Researcher: A tryptophan sits on a loop of our target, between a helix and a short strand. The protein is a DUF4124 domain-containing protein from Pseudomonadaceae, and the binder is a nanobody, numbered sequentially rather than by an antibody scheme.

Target: MRILLLLACCGLSLPLQAEIYRWVDANGQVHFGERPRPGAETVEVRPQVIERDQRMRDGEADMQRLYEVRTAEREQRNAQLAERRRQQNARCQQLQQRLADFQRRTYWYEEDAQGRQVEVSPARVREAEAAVRQQIAEQC

Starting nanobody: QVQLVESGGGLVQAEGSLRLSCLVSGDTSNYKYMGWYRQAPGKQREFVARINYYLFILYADSVRGRFTISKDNSKKTLYLQMGSLQPEDTAVYYCRLKTSGDYWGQGTQVTVSS

The predicted pose of the binder on its target:
Amino acid sequence: MRILLLLACCGLSLPLQAEIYRWVDANGQVHFGERPRPGAETVEVRPQVIERDQRMRDGEADMQRLYEVRTAEREQRNAQLAERRRQQNARCQQLQQRLADFQRRTYWYEEDAQGRQVEVSPARVREAEAAVRQQIAEQC
Amino acid sequence: QVQLVESGGGLVQAEGSLRLSCLVSGDTSNYKYMGWYRQAPGKQREFVARINYYLFILYADSVRGRFTISKDNSKKTLYLQMGSLQPEDTAVYYCRLKTSGDYWGQGTQVTVSS
């Protein structure tokens, strides 16, 4: 059991001042560092001097906004997953209904290239049923 | 709005293989069949292969044993695996979806060199 007592709740935060230097190198890139350099300029770093009540209120509001964003993102993600699951279940239900039709109907007919109704041979019926069974195994 | 987009065509040597794809967008839940047709220069469009809702498959005699039609419902894609290609298979290949309406793709060129 680790109990860490931090002195961070000592009331008003003191301003923290640090000297940060800004310079541009020969390639035009901007750098920041704590060491003075030729051509570097001081960047004023002003820590937010925040009253205890205002800092706590601002921090609570920020955490509330973050919680609300995370909650909304989670709910959107869950809705998308639920929609994909519903679509998969619907496809699986259709495949199982097709399989049940093969078990219920003995004679099958299809339209040939000339628009005539032609009986499907038992071998082709068995091949089609096997293809449905395979799709069920792969997608359900 | 139903749309069909073919891909996978190209130039291949005789005895080679190609796989054509047809991406179908829109509602296809009540289709009668999907299929492949082809049109060689100077010839009428001819039937190649089709598959219906119950996965009954029909091939033209000229491609039976060399071509395989299949459908992936999760990808909404119709395939034509073409093997043992001959120069006579050179044509523009069209994807067709038959529902209450009749829909065709723009076609993909297949050229088989001798």

Modeller: Every structure and binding change here is computed, with nothing measured at the bench. The starting design has no reliable pose. Each variant is compared with the parent, the best design so far.

Researcher: What is the expected effect of Y54W, in the nanobody's CDR2?

Modeller: Essentially no effect on binding is expected. Tryptophan offers a larger aromatic surface, but neither design settles convincingly on the target. We keep Y54.

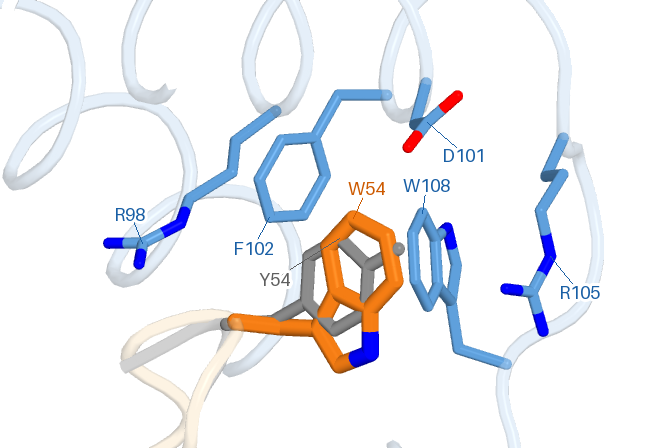
Y54W with target R98, F102 and W108, showing the old side chain in gray, the new in orange and target residues in blue. Each close-up shows one of several predicted models, with close polar atoms joined by dashes; the text goes by what most predictions agree on, which may be fewer bonds.

Researcher: Does Y53D with Y54L and I57Y, all in CDR2, gain or lose affinity?

Modeller: It is predicted to lose affinity. Two rings go, while a charge and another ring arrive. With both poses uncertain, contacts cannot explain the loss. The parent stays.

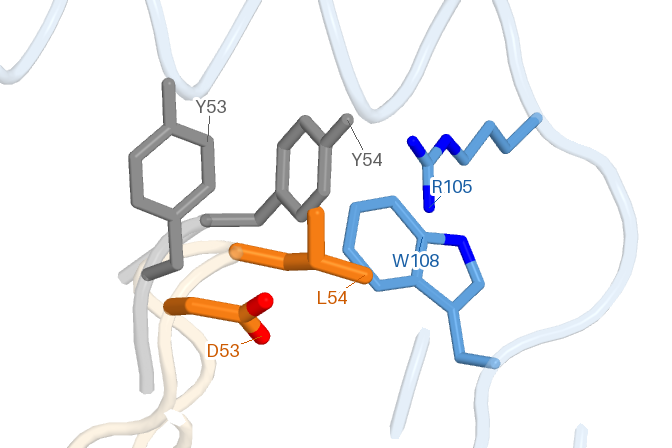
Y54L and Y53D with target R105 and W108, the old binder laid onto the new pose.

Researcher: What's the verdict on L55Y, in the same loop?

Modeller: Favorable, with stronger predicted binding. A credible pose appears, in which Y55 lies against A128, A131, V132 and Q135 on a target helix. The small alanines probably leave room for a broad ring, and glutamine suits its polar tip. This becomes the parent.

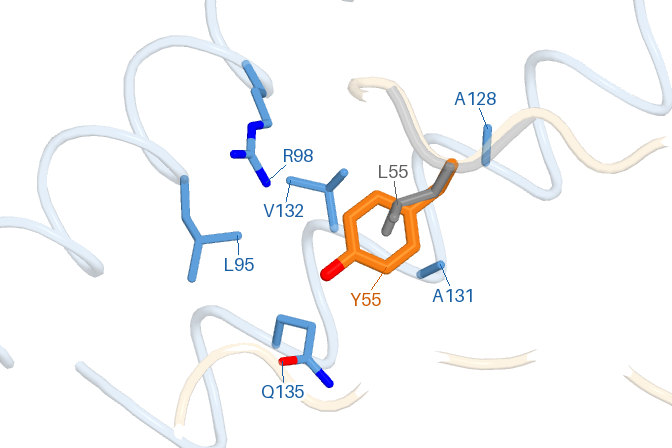
L55Y with target A128, A131, V132 and Q135.

Researcher: Where does Y53K with Y55F and F56I stand?

Modeller: Behind the parent in predicted binding, without a dependable pose. The parent's Y53 packs against and hydrogen-bonds to target R98, Y55 covers its helix patch, and F56 touches target F102, W108, V120, V125 and A128. Lysine beside arginine may be repelled, though the lost hydroxyl at 55 and ring at 56 could also matter.

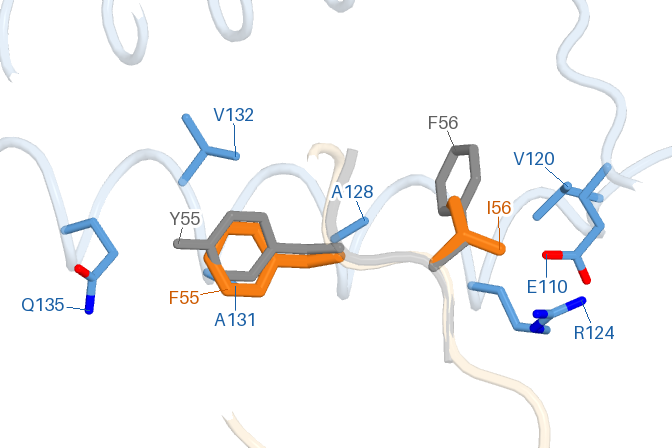
F56I and Y55F on the parent's pose, with target V120, A128 and V132.

Researcher: What should we expect from S29H in CDR1, with R50D and F56I in CDR2?

Modeller: Binding is expected to diminish greatly, and the pose becomes uncertain. The parent's S29 only grazes target Q94, but R50 hydrogen-bonds to the backbone of target E111. Aspartate cannot donate that bond and would bring negative charge toward an acidic strand. That is a plausible cause, although F56 also gives up its ring.

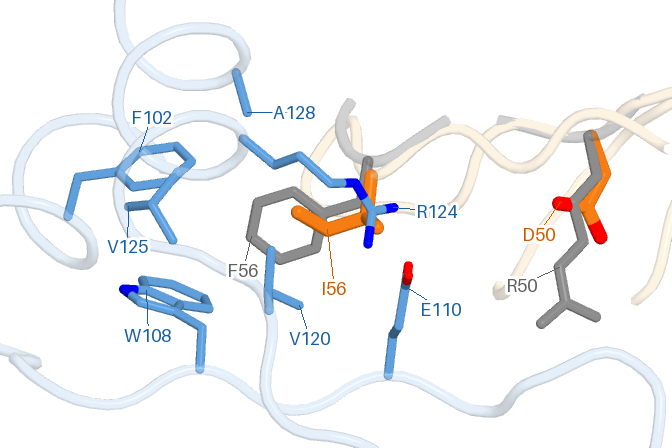
F56I and R50D on the parent's pose, with target W108, E110 and V120.

Researcher: Does affinity rise or fall with Y53Q, F56G and L58N?

Modeller: It falls sharply in the prediction, leaving no reliable pose. The substitutions remove the ring against target R98, the whole side chain at 56, and the leucine against target D112. The combined loss of packing surface probably hurts.

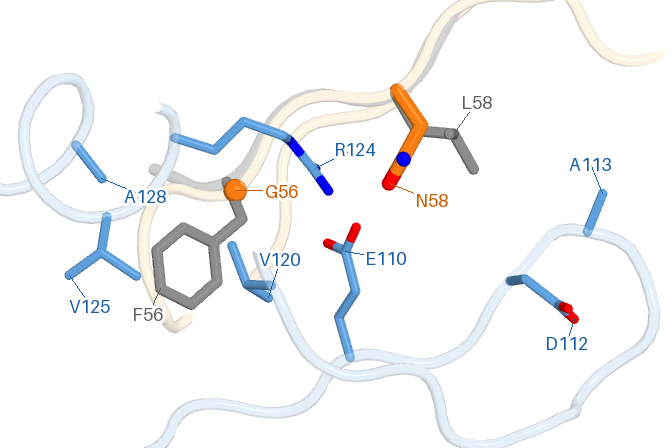
F56G and L58N on the parent's pose, with target D112, V120 and V125.

Researcher: And the verdict on Y53E, Y55F and F56L?

Modeller: No real change in predicted binding. E53 rests against target R98 without the old hydrogen bond or a salt bridge. F55 keeps target A131, V132 and Q135 but loses A128, while L56 touches just W108 and A128. So the hydroxyl at 55 and the ring at 56 are dispensable in this combination. The parent is unchanged.

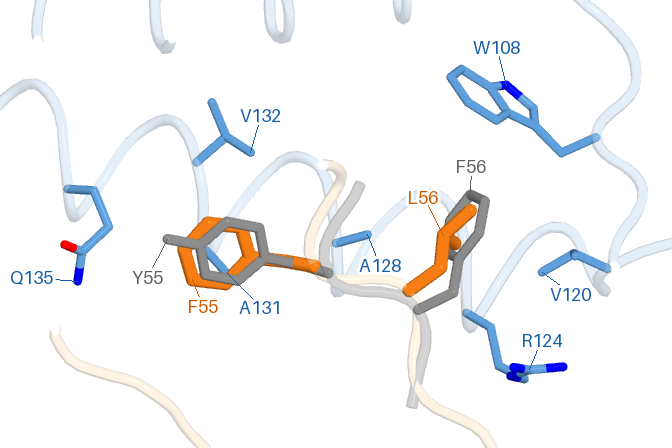
F56L and Y55F with target W108, A128, A131 and V132.

Researcher: How does K32P in CDR1, with Y55F and I57L, compare?

Modeller: Its predicted binding trails the parent's, and its pose is unclear. The parent's K32 has no lasting target contact, and I57 hydrogen-bonds through its backbone to target R124. Since F55 can be tolerated, proline or leucine may be disturbing loop shape, but neither is tested alone.

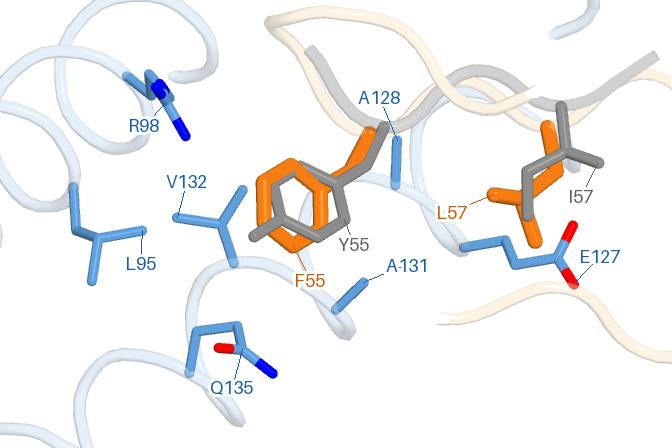
Y55F and I57L with target E127, A128, A131 and V132.

Researcher: What is Y53F with Y55N and F56Y expected to do?

Modeller: It is expected to weaken binding severely, with no trustworthy pose. F53 lacks a hydroxyl to offer target R98, Y56 adds one to a largely nonpolar patch, and N55 puts a small amide where a ring covered the helix. Any of them could contribute.

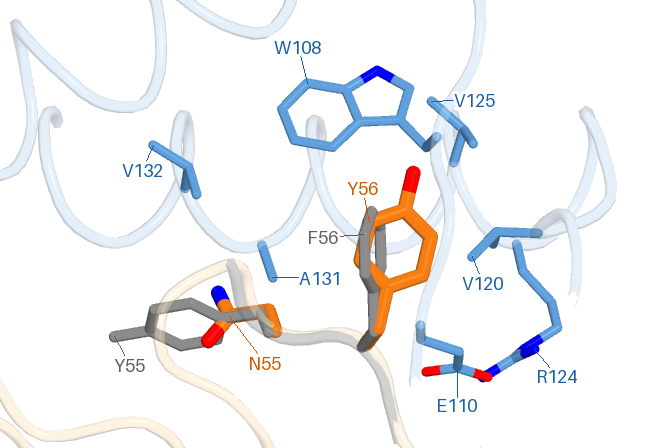
F56Y and Y55N on the parent's pose, with target W108, V120 and V132.

Researcher: Does Y55V alone gain or lose affinity?

Modeller: It loses a great deal of predicted affinity, along with the defined pose. Valine is hydrophobic but probably too short to span target A128 to Q135. Since leucine also fares worse than tyrosine, the patch seems to prefer a ring. Y55 stays.

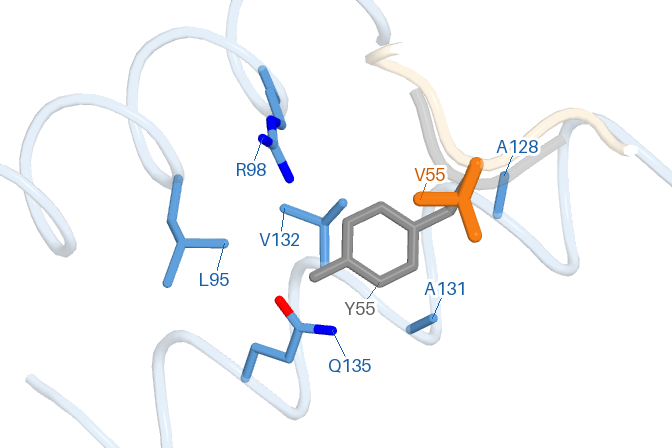
Y55V with target A128, A131, V132 and Q135.

Researcher: What's the verdict on Y53D and L58M, with S100G in CDR3?

Modeller: Very favorable, with much stronger predicted binding. D53 replaces tyrosine's packing and hydrogen bond with a salt bridge to target R98. The flexible M58 lies against target E110, where leucine touched D112. Position 100 has no steady contact before or after. The charge pair is an appealing explanation, though this variant cannot isolate it. All three substitutions enter the parent.

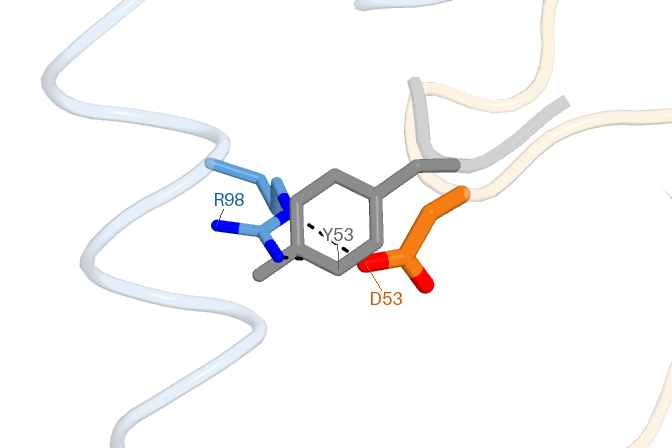
Y53D with target R98.

Researcher: Where do N30G and Y33S in CDR1, together with F56I, leave us?

Modeller: Ahead of the parent in predicted binding. G30 now brushes target Q94 and R98, and S33 brushes E110, where neither position had a steady contact. I56 keeps target W108 and V120 and adds E110, giving up F102, V125 and A128. The nanobody's framework residue F47 also gains contact with target A113. Smaller side chains may let it seat differently, but credit belongs to the set, which becomes the parent.

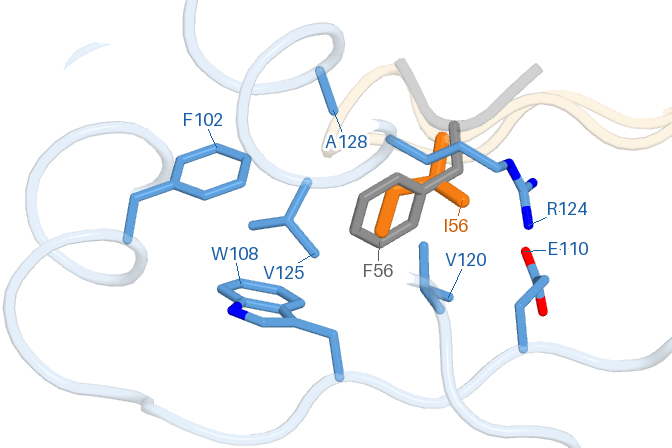
F56I with target W108, E110 and V120.

Researcher: What is the expected effect of the reversal D53Y?

Modeller: Binding is expected to drop substantially. Tyrosine still packs against target R98 and hydrogen-bonds to it through the nanobody backbone, but the salt bridge is gone. This isolates position 53 and suggests that the charge pair is worth more than a ring here. We keep D53.

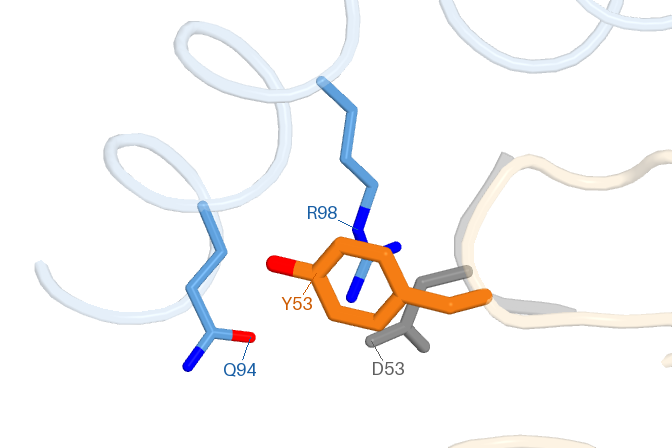
D53Y with target Q94 and R98.

Researcher: Does Y54E gain or lose affinity?

Modeller: It suffers a large predicted loss and has no dependable pose. The parent's Y54 nestles among target R98, D101, F102 and W108, hydrogen-bonding to D101. Glutamate gives up the aromatic packing and would probably be repelled by that aspartate, despite the nearby arginine. Y54 stays.

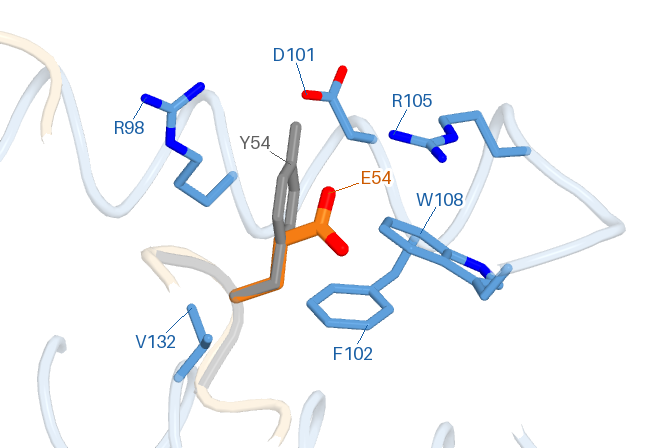
Y54E on the parent's pose, with target R98, D101, F102 and W108.

Researcher: What's the verdict on I56T and I57Q, with K98R in the nanobody's CDR3?

Modeller: Very unfavorable, with much weaker predicted binding and an uncertain pose. Threonine makes position 56 smaller and more polar against target W108, E110 and V120. Glutamine could in principle keep I57's backbone bond to target R124, but may alter the loop. The nanobody's K98 only skims target E111, so contacts say little about that substitution.

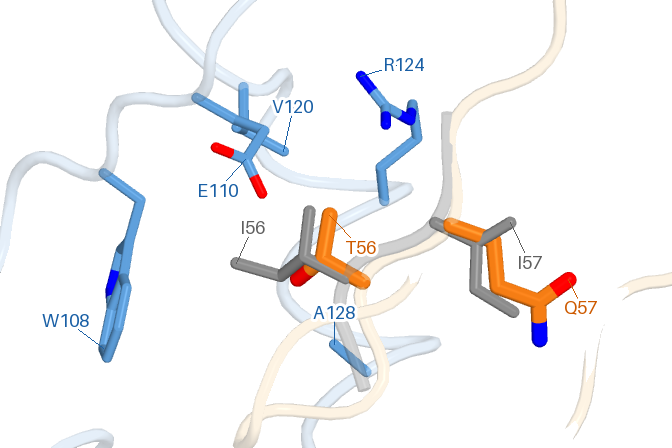
I56T and I57Q on the parent's pose, with target W108, V120 and R124.

Researcher: Which design is best overall?

Modeller: The one carrying N30G, Y33S, Y53D, L55Y, F56I, L58M and S100G. It has a confident modelled interface and is predicted to bind far better than the start.

Its sequence: QVQLVESGGGLVQAEGSLRLSCLVSGDTSGYKSMGWYRQAPGKQREFVARINDYYIIMYADSVRGRFTISKDNSKKTLYLQMGSLQPEDTAVYYCRLKTGGDYWGQGTQVTVSS

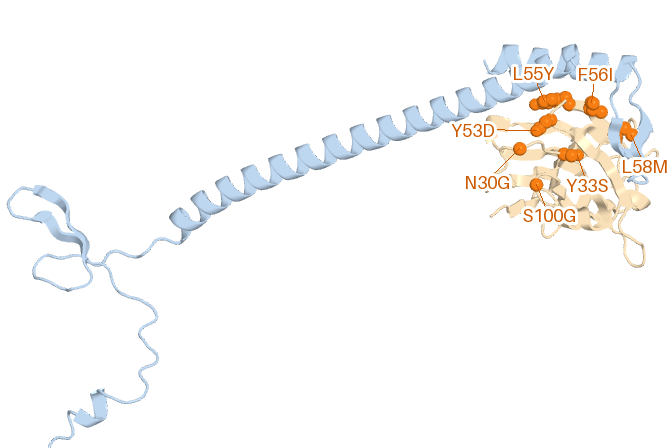
The final complex, with the target pale blue, the nanobody pale orange and side chains that differ from the start as orange spheres.

Researcher: What does this target want from a binder?

Modeller: The predictions favor an interface carried by CDR2. They favor aspartate at 53 to pair with target R98, tyrosine at 54 to meet F102 and W108 while bonding to D101, and an aromatic ring at 55 over A131, V132 and Q135. Position 56 suits a hydrophobic side chain against target W108 and V120, though it need not be a ring.

The target's acidic strand is met by the nanobody's R50, which bridges to E111, N52, which hydrogen-bonds to E110, and M58, which lies against E110 and D112. The backbone of I57 bonds to target R124, and framework F47 rests on target A113. These roles are modelled but not tested singly.

The clearest things to avoid are glutamate at 54, a short side chain at 55, and trading D53 back for tyrosine. With less certainty, since they come in combinations, the predictions also disfavor an acid at 50, lysine at 53, and glycine or a polar residue at 56.